Engineer: The target is a bacterial threonyl-tRNA synthetase editing domain-containing protein.

Target sequence: MKVLCFYTSKFSYTIGDKNHEEADEPALEGRFSSCIVAYIQAEETDETQDILSREKKLTNHLKWVARKNNTESIVLHSFAHLSASKASLSFTRELFKATKARLENGHYQTAITPFGYFLNLSMEAPGFSMARIWADL

Starting minibinder: SITKEELAKEMEQIIISAAPEISKEEVDEEMAELDKIMSSDLSDDEIVDKIFELMREMILKYLNKNY

Predicted complex (target, then binder):
Amino acid sequence: MKVLCFYTSKFSYTIGDKNHEEADEPALEGRFSSCIVAYIQAEETDETQDILSREKKLTNHLKWVARKNNTESIVLHSFAHLSASKASLSFTRELFKATKARLENGHYQTAITPFGYFLNLSMEAPGFSMARIWADL
Amino acid sequence: SITKEELAKEMEQIIISAAPEISKEEVDEEMAELDKIMSSDLSDDEIVDKIFELMREMILKYLNKNY
Repeated sequence: MKVLCFYTSKFSYTIGDKNHEEADEPALEGRFSSCIVAYIQAEETDETQDILSREKKLTNHLKWVARKNNTESIVLHSFAHLSASKASLSFTRELFKATKARLENGHYQTAITPFGYFLNLSMEAPGFSMARIWADL
Repeated sequence: SITKEELAKEMEQIIISAAPEISKEEVDEEMAELDKIMSSDLSDDEIVDKIFELMREMILKYLNKNY
């Protein structure tokens, strides 16, 4: 599982074209401030493992990133360009739902960007080193 | 922490994964910018920071697909 995190002062999206038959029915836009934006690609090897184990690893990493940046706000964004290997949409959706639930039990405000759309993204990120973290989980 | 060599390899993977969705000229420009960063007189920490900024810029400019 590949995870690219940015701490952002501002993050926003609007929905563009639908790109998957099983796309969500989202709100038309999202706006967030002072948050971690996690670009996440679940891989085929993640689908072969216990989903509870995979969401625990992801949750623990995201809590660490959020603490390093003095925030309790996290945005989960599925992203298809971090790896040559990609898990199914159904697995990725369930992974994100379980991760969001665990983060919220830990008192993190967690959002998931809509699945199955092109998104028009905007990010304002500060230039300090802890604002940007790569992980292979 | 990630090394500049490890992060450059991950950036190359992002560019290769994007190749079907962007022009050859855009792929070549991103690869050339990465090579320029890696060959700079900057410190390793500054090089790592520049590669992350290149990732962010490429995501915002080209890679808006959510699955």

Analyst: All structures and binding changes here are computed predictions, not lab measurements.

Engineer: The first trial puts asparagine in place of Asp49 and serine in place of Arg56, both in the binder's third helix. Should they go into affinity maturation?

Analyst: Yes, they are predicted to boost binding, and both carry forward. The salt bridge to target Arg132 passes from binder position 49 to Glu53. Ser56 keeps target Phe6 but loses Met123. Removing a positive charge near Arg132 may help, though neither swap is isolated.

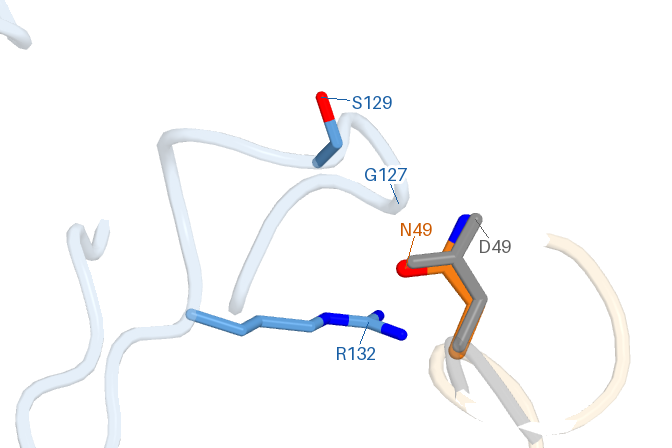
Asparagine in place of Asp49 near target Ser129 and Arg132, with the old side chain gray, the new orange and target residues blue. Dashes in these pictures mark polar contacts in a single prediction; the text goes by what most predictions agree on, which may be fewer bonds.

Engineer: Where do glutamine in place of first-helix Glu10, lysine in place of Asn49 and glutamate in place of Leu60 land against the best design so far?

Analyst: Far below it in predicted binding. Gln10 gives up a salt bridge to target Lys2, Lys49 barely reaches Arg132, and Glu60 loses leucine's packing against target Leu121, Ser122 and Met123. Charge probably suits that greasy patch poorly.

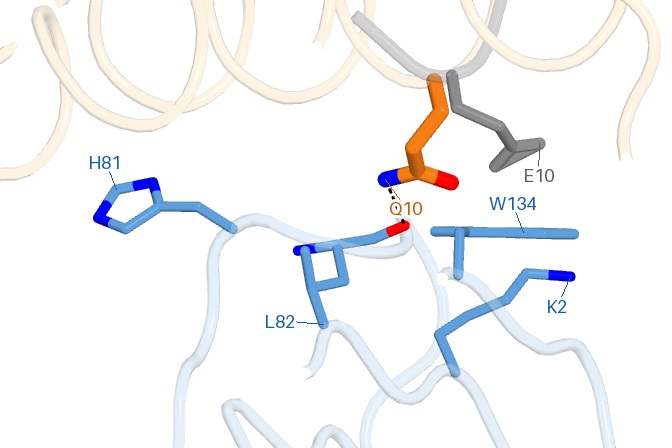
Glutamine in place of Glu10, with target Lys2, Leu82 and Trp134.

Engineer: Tag this as better, worse or tie: aspartate in place of Ile2, tyrosine in place of Phe52 and threonine in place of Ile59.

Analyst: Far worse, with no reliable pose predicted. The old side chains touched target Trp134, Leu4 and Phe79, among others. All three swaps add polarity at hydrophobic contacts, a plausible but unconfirmed cause.

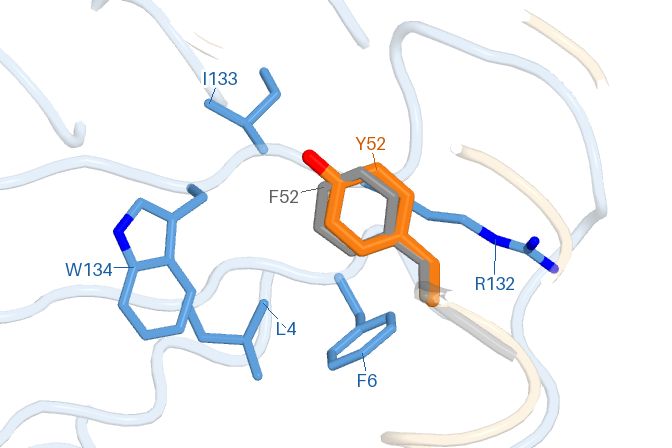
Tyrosine in place of Phe52, overlaid on the earlier pose, with target Leu4, Arg132 and Trp134.

Engineer: Should phenylalanine in place of Tyr67, the binder's last residue, go forward?

Analyst: It's optional; predicted binding is about unchanged, so tyrosine stays. Phenylalanine still rests on target Lys86 and Leu89 but loses hydrogen bonds to the Ala87 and Leu89 backbone, which therefore look dispensable.

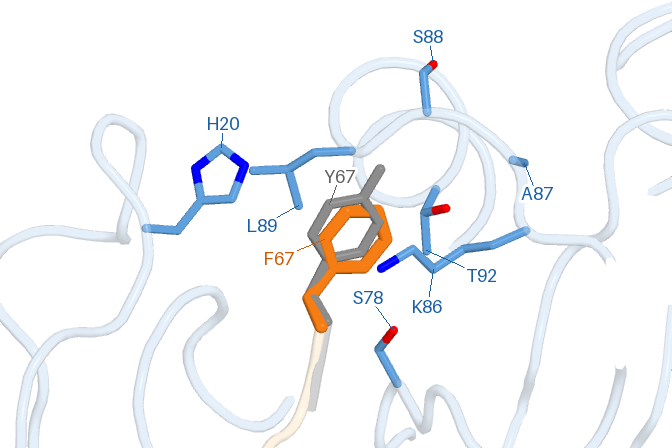
Phenylalanine in place of Tyr67, with target Lys86, Ala87 and Leu89.

Engineer: Where do aspartate in place of Glu10, leucine in place of Phe52 and aspartate in place of the tail's Asn66 land?

Analyst: Far below the best design so far, and the modelled pose shifts. Asp10 sits near the like charge of target Asp136. Leu52 keeps only Trp134 of the ring's partners, and Asp66 loses hydrogen bonds to the target backbone at Pro114, Gly116 and Tyr117.

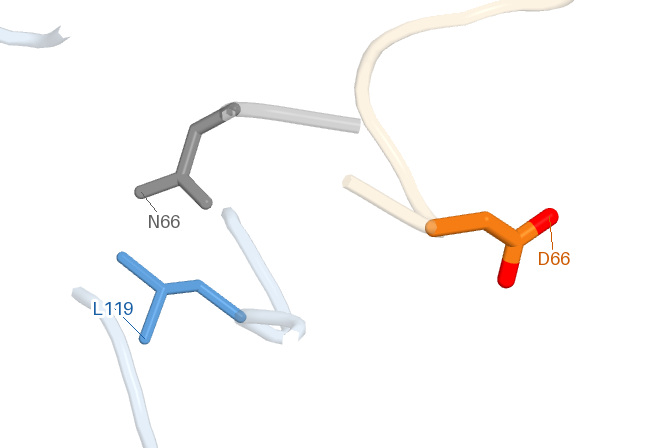
Aspartate in place of Asn66 near target Leu119, with the old binder overlaid on the new pose.

Engineer: How would you tag isoleucine in place of Glu10, tryptophan in place of Asn49 and aspartate in place of Glu53?

Analyst: Worse, by prediction. Trp49 spreads over target Gly127 to Ser129 but drops the backbone hydrogen bond to Arg132. Asp53 keeps its salt bridge, while Ile10 cannot pair with target Lys2. The added surface apparently doesn't compensate.

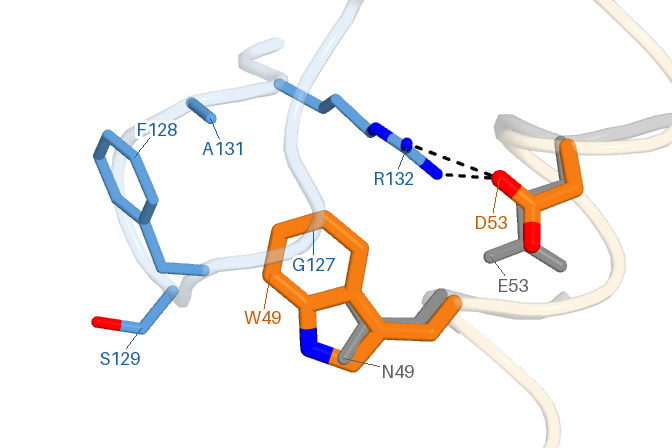
Tryptophan in place of Asn49 and aspartate in place of Glu53, with target Phe128, Ser129 and Arg132.

Engineer: Should histidine in place of Glu10 go forward?

Analyst: Yes, it is predicted to improve binding, so it stays. It trades the salt bridge with target Lys2 for a hydrogen bond to Trp134, still packing against that ring. A largely neutral residue may suit this spot better than an acid.

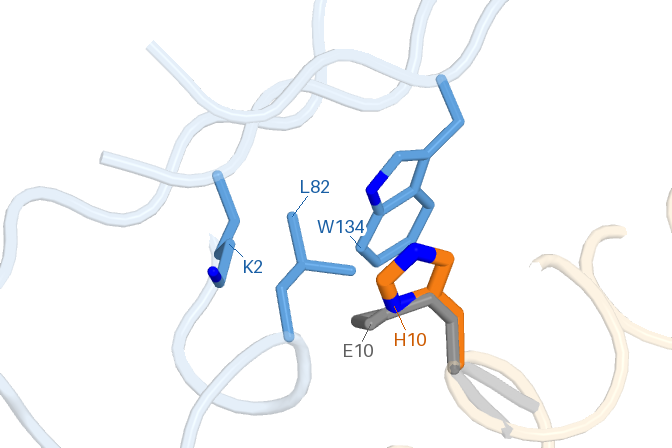
Histidine in place of Glu10, with target Lys2 and Trp134.

Engineer: Where do methionine in place of Phe52, leucine in place of Met55 and isoleucine in place of Leu60 land, all in the third helix?

Analyst: Far below the best design so far in predicted binding. Met52 keeps the same partners, but Leu55 loses target Trp134 and Ile60 loses Leu121 and Ser122. These strands seem to demand shape as well as hydrophobicity.

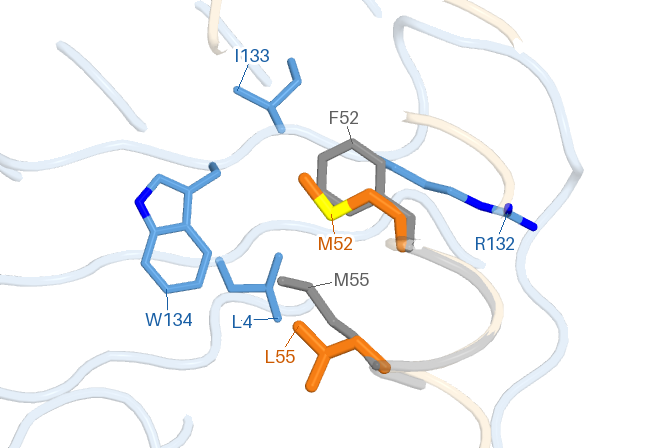
Methionine in place of Phe52 and leucine in place of Met55, with target Leu4 and Trp134.

Engineer: What tag does lysine in place of first-helix Ala18 get?

Analyst: Worse, as modelled. Both residues only graze target His81, but binder Glu21 loses its hydrogen bond to that histidine. Lysine may disturb its neighbor, though the contacts explain little.

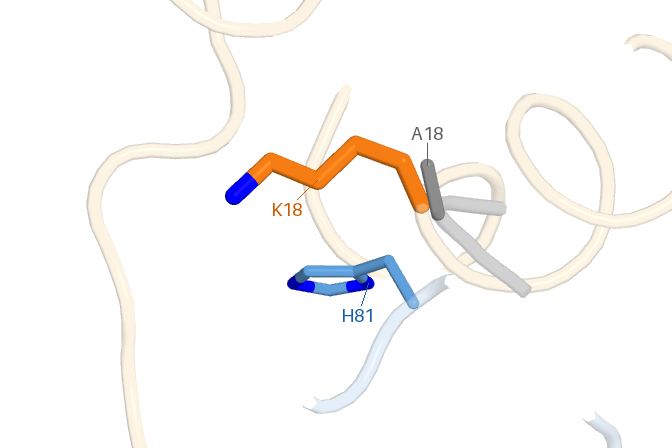
Lysine in place of Ala18, with target His81.

Engineer: Should lysine in place of His10, phenylalanine in place of Ile14 and lysine in place of Ser56 go forward?

Analyst: No, they are expected to undermine binding. Lys10 pairs with target Asp136 but loses the hydrogen bond to Trp134, and Phe14 adds contact with Phe79 and His81. Lys56 reaches target Met123 but brings positive charge near Arg132, a possible penalty.

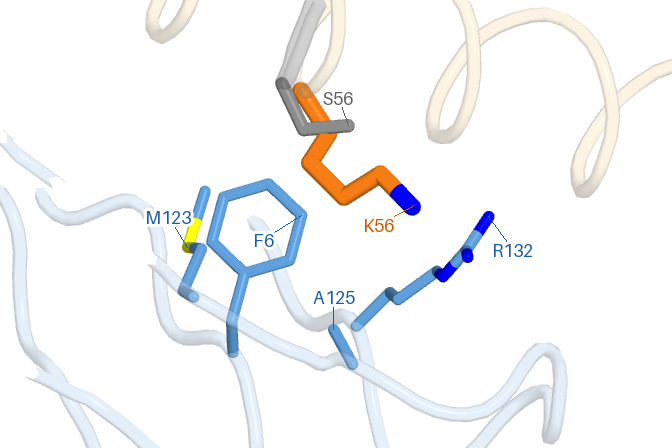
Lysine in place of Ser56, with target Phe6, Met123 and Arg132.

Engineer: Where do arginine in place of Ile14, glutamine in place of Leu63 and threonine in place of Asn66 land?

Analyst: Far below the best design so far, by prediction. Arg14 leaves target Leu82 for Phe79, Gln63 leaves Phe79 and His81 for Phe118, and Thr66 changes backbone partners. Losing two hydrophobic side chains against that target loop may be the cost.

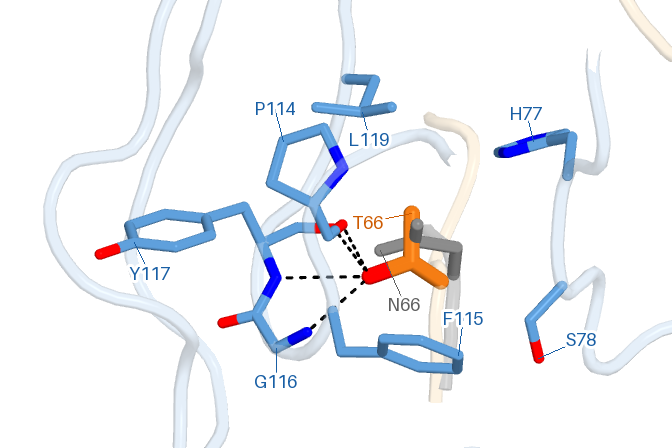
Threonine in place of Asn66, with target Ser78, Gly116 and Tyr117.

Engineer: Tag leucine in place of Asn49, leucine in place of Ser56 and tryptophan in place of Leu63.

Analyst: Far worse in predicted binding. Leu56 adds target Met123 and Trp63 hydrogen-bonds to His81, but Leu49 loses the bond to Arg132. Binder Asn64 also loses its bonds to target Leu119, so bulk at 63 may displace the tail.

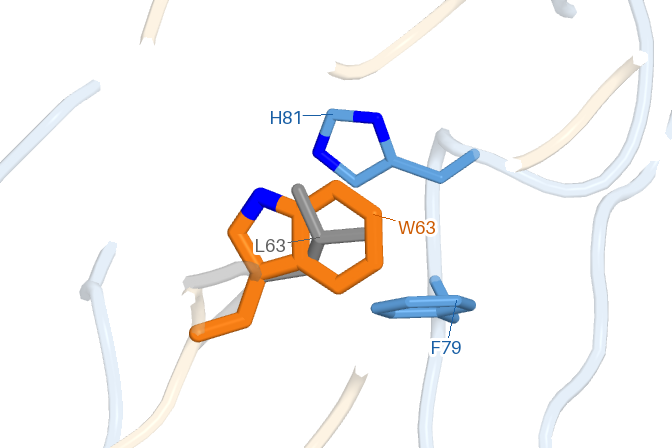
Tryptophan in place of Leu63, with target Phe79 and His81.

Engineer: Should methionine in place of Ile14 and phenylalanine in place of Ser56 go forward?

Analyst: They're optional; predicted binding holds about level, and neither is kept. Phe56 extends from target Phe6 to Met123 and Ala125, while Met14 only brushes Leu82. A gain and a loss may cancel.

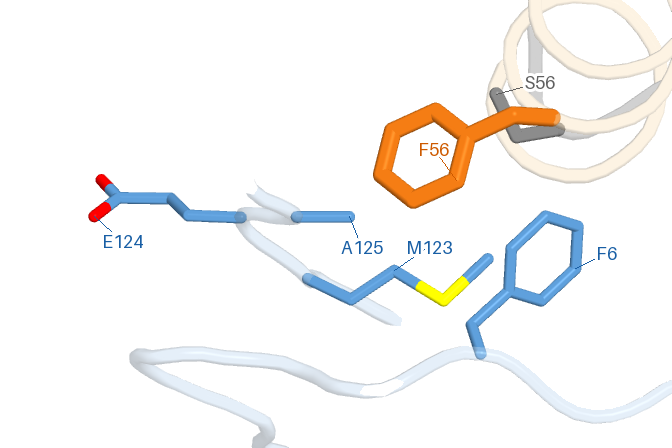
Phenylalanine in place of Ser56, with target Phe6, Met123 and Ala125.

Engineer: Where do methionine in place of Ile14, aspartate in place of Glu53 and proline in place of Lys65 land?

Analyst: Above the best design so far in predicted binding, so all three carry forward. Met14 moves to target His81, and Asp53 keeps the Arg132 salt bridge. Pro65 leaves target Asn19, packs against Ala80, His81 and Phe118, and forms a backbone hydrogen bond with Ala80. Proline may stiffen the tail usefully, though it isn't tested alone.

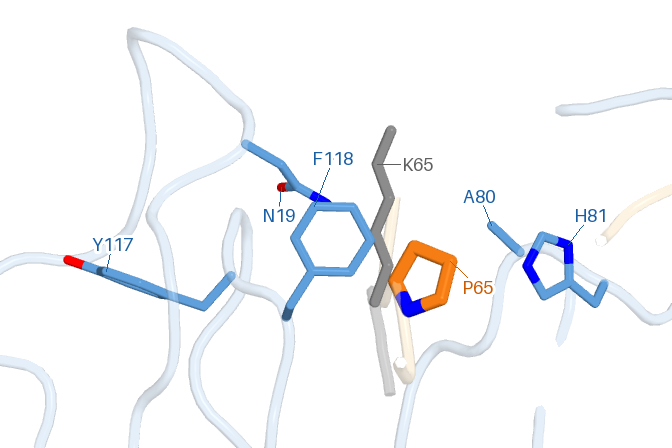
Proline in place of Lys65, with target Ala80, His81 and Phe118.

Engineer: What tag fits methionine in place of His10, asparagine in place of Ser17 and tryptophan in place of Glu21, all in the first helix?

Analyst: Far worse, as computed. Met10 loses the hydrogen bond to target Trp134, Asn17 rearranges the bonds around His81, and Trp21 leaves His81 for Phe118. Binder Leu7 and Met55 also lose Trp134, suggesting a wider disturbance.

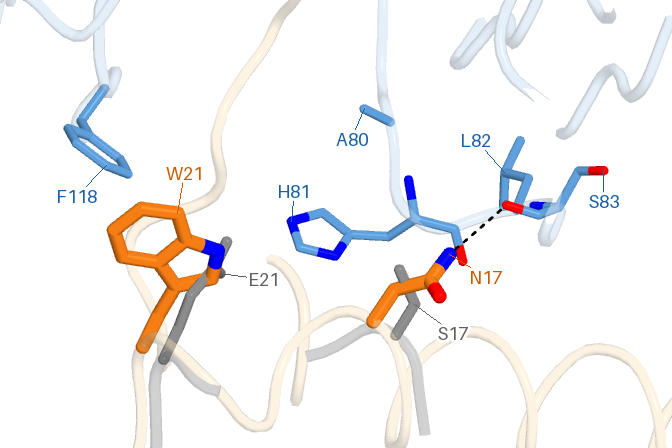
Asparagine in place of Ser17 and tryptophan in place of Glu21, with target His81, Ser83 and Phe118.

Engineer: Should leucine in place of Met14 and glutamine in place of Asp53 go forward?

Analyst: No, predicted binding falls sharply. Gln53 reduces the salt bridge with target Arg132 to a neutral hydrogen bond. Leu14 adds target Phe79, but binder Ala18 loses His81. Either swap could be responsible.

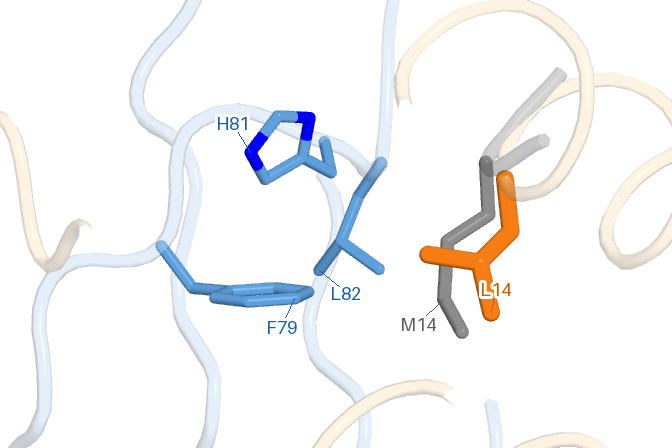
Leucine in place of Met14, with target Phe79 and His81.

Engineer: Where do phenylalanine in place of Ser56, proline in place of Leu63 and phenylalanine in place of Tyr67 land?

Analyst: Above the best design so far in predicted binding, and all three stay. Phe56 again covers target Phe6, Met123 and Ala125, and Pro63 keeps Phe118. Phe67 loses tyrosine's hydrogen bonds but gains a backbone bond to target Asn19 and contact with Thr92. Both phenylalanines appeared in earlier ties, so the proline or the combination may matter.

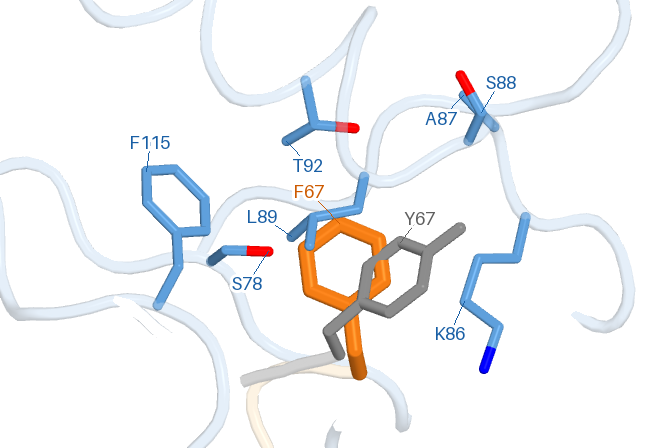
Phenylalanine in place of Tyr67, with target Lys86, Leu89 and Thr92.

Engineer: How would you tag alanine in place of His10?

Analyst: A predicted tie, so histidine stays. Alanine touches target Trp134 without a hydrogen bond. Histidine's earlier gain may therefore owe more to removing glutamate than to that bond.

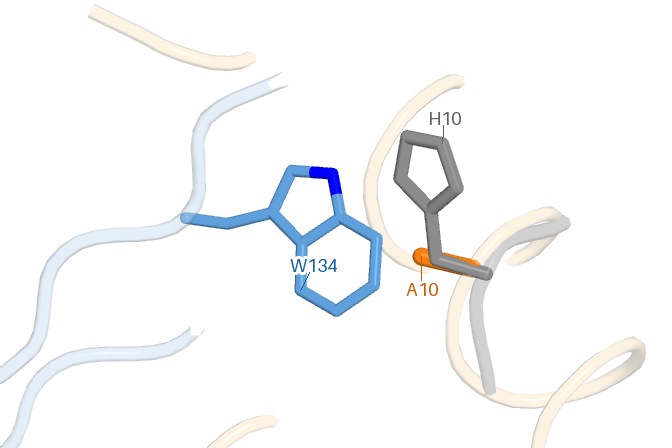
Alanine in place of His10, with target Trp134.

Engineer: Should leucine in place of Glu21, arginine in place of second-helix Glu29 and histidine in place of Phe67 go forward?

Analyst: They're optional; binding is predicted to stay similar, and none is kept. Leu21 trades a hydrogen bond to target His81 for packing on Phe118, and position 29 makes no steady contact either way. His67 still rests on target Lys86 and Leu89, which seem to accept various rings.

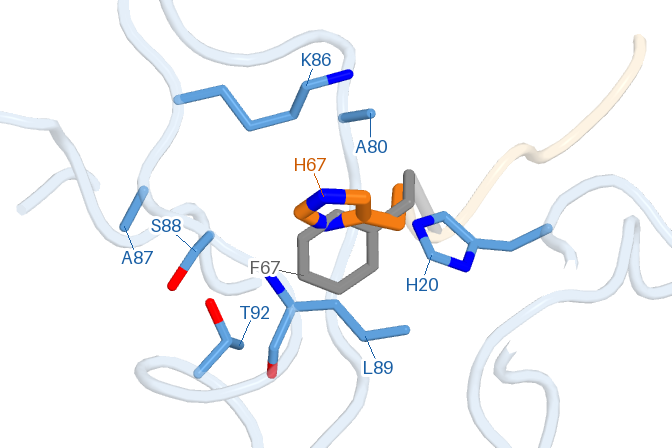
Histidine in place of Phe67, with target His20, Lys86 and Leu89.

Engineer: Which design is best overall?

Analyst: The one that gained Phe56, Pro63 and Phe67. It has a confidently modelled interface and is predicted to bind far better than the start.

Final sequence: SITKEELAKHMEQMIISAAPEISKEEVDEEMAELDKIMSSDLSDDEIVNKIFDLMFEMILKYPNPNF

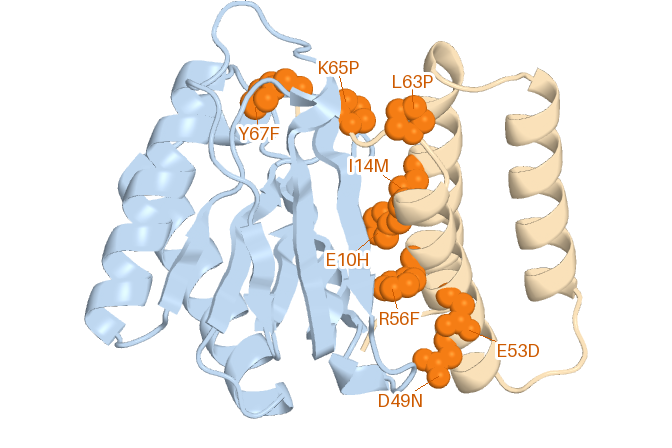
The final complex, with the target pale blue, the binder pale orange and changed side chains as orange spheres.

Engineer: What does this target want from a binder?

Analyst: The predictions favor a closely fitted hydrophobic third helix, with Phe52, Met55, Phe56, Ile59 and Leu60 covering target Leu4, Phe6, Met123 and Trp134. Beside target Arg132, they favor asparagine at binder position 49 and an acid at 53. In the first helix, histidine or alanine suits position 10, with methionine at 14 and alanine at 18. The favored tail has prolines at 63 and 65, Asn66 bonding to the target backbone, and a ring at 67. They disfavor polar or reshaped side chains at 52, 59 and 60, positive charge near target Arg132, and bulk at 49 or 63, though those lessons come from combined swaps.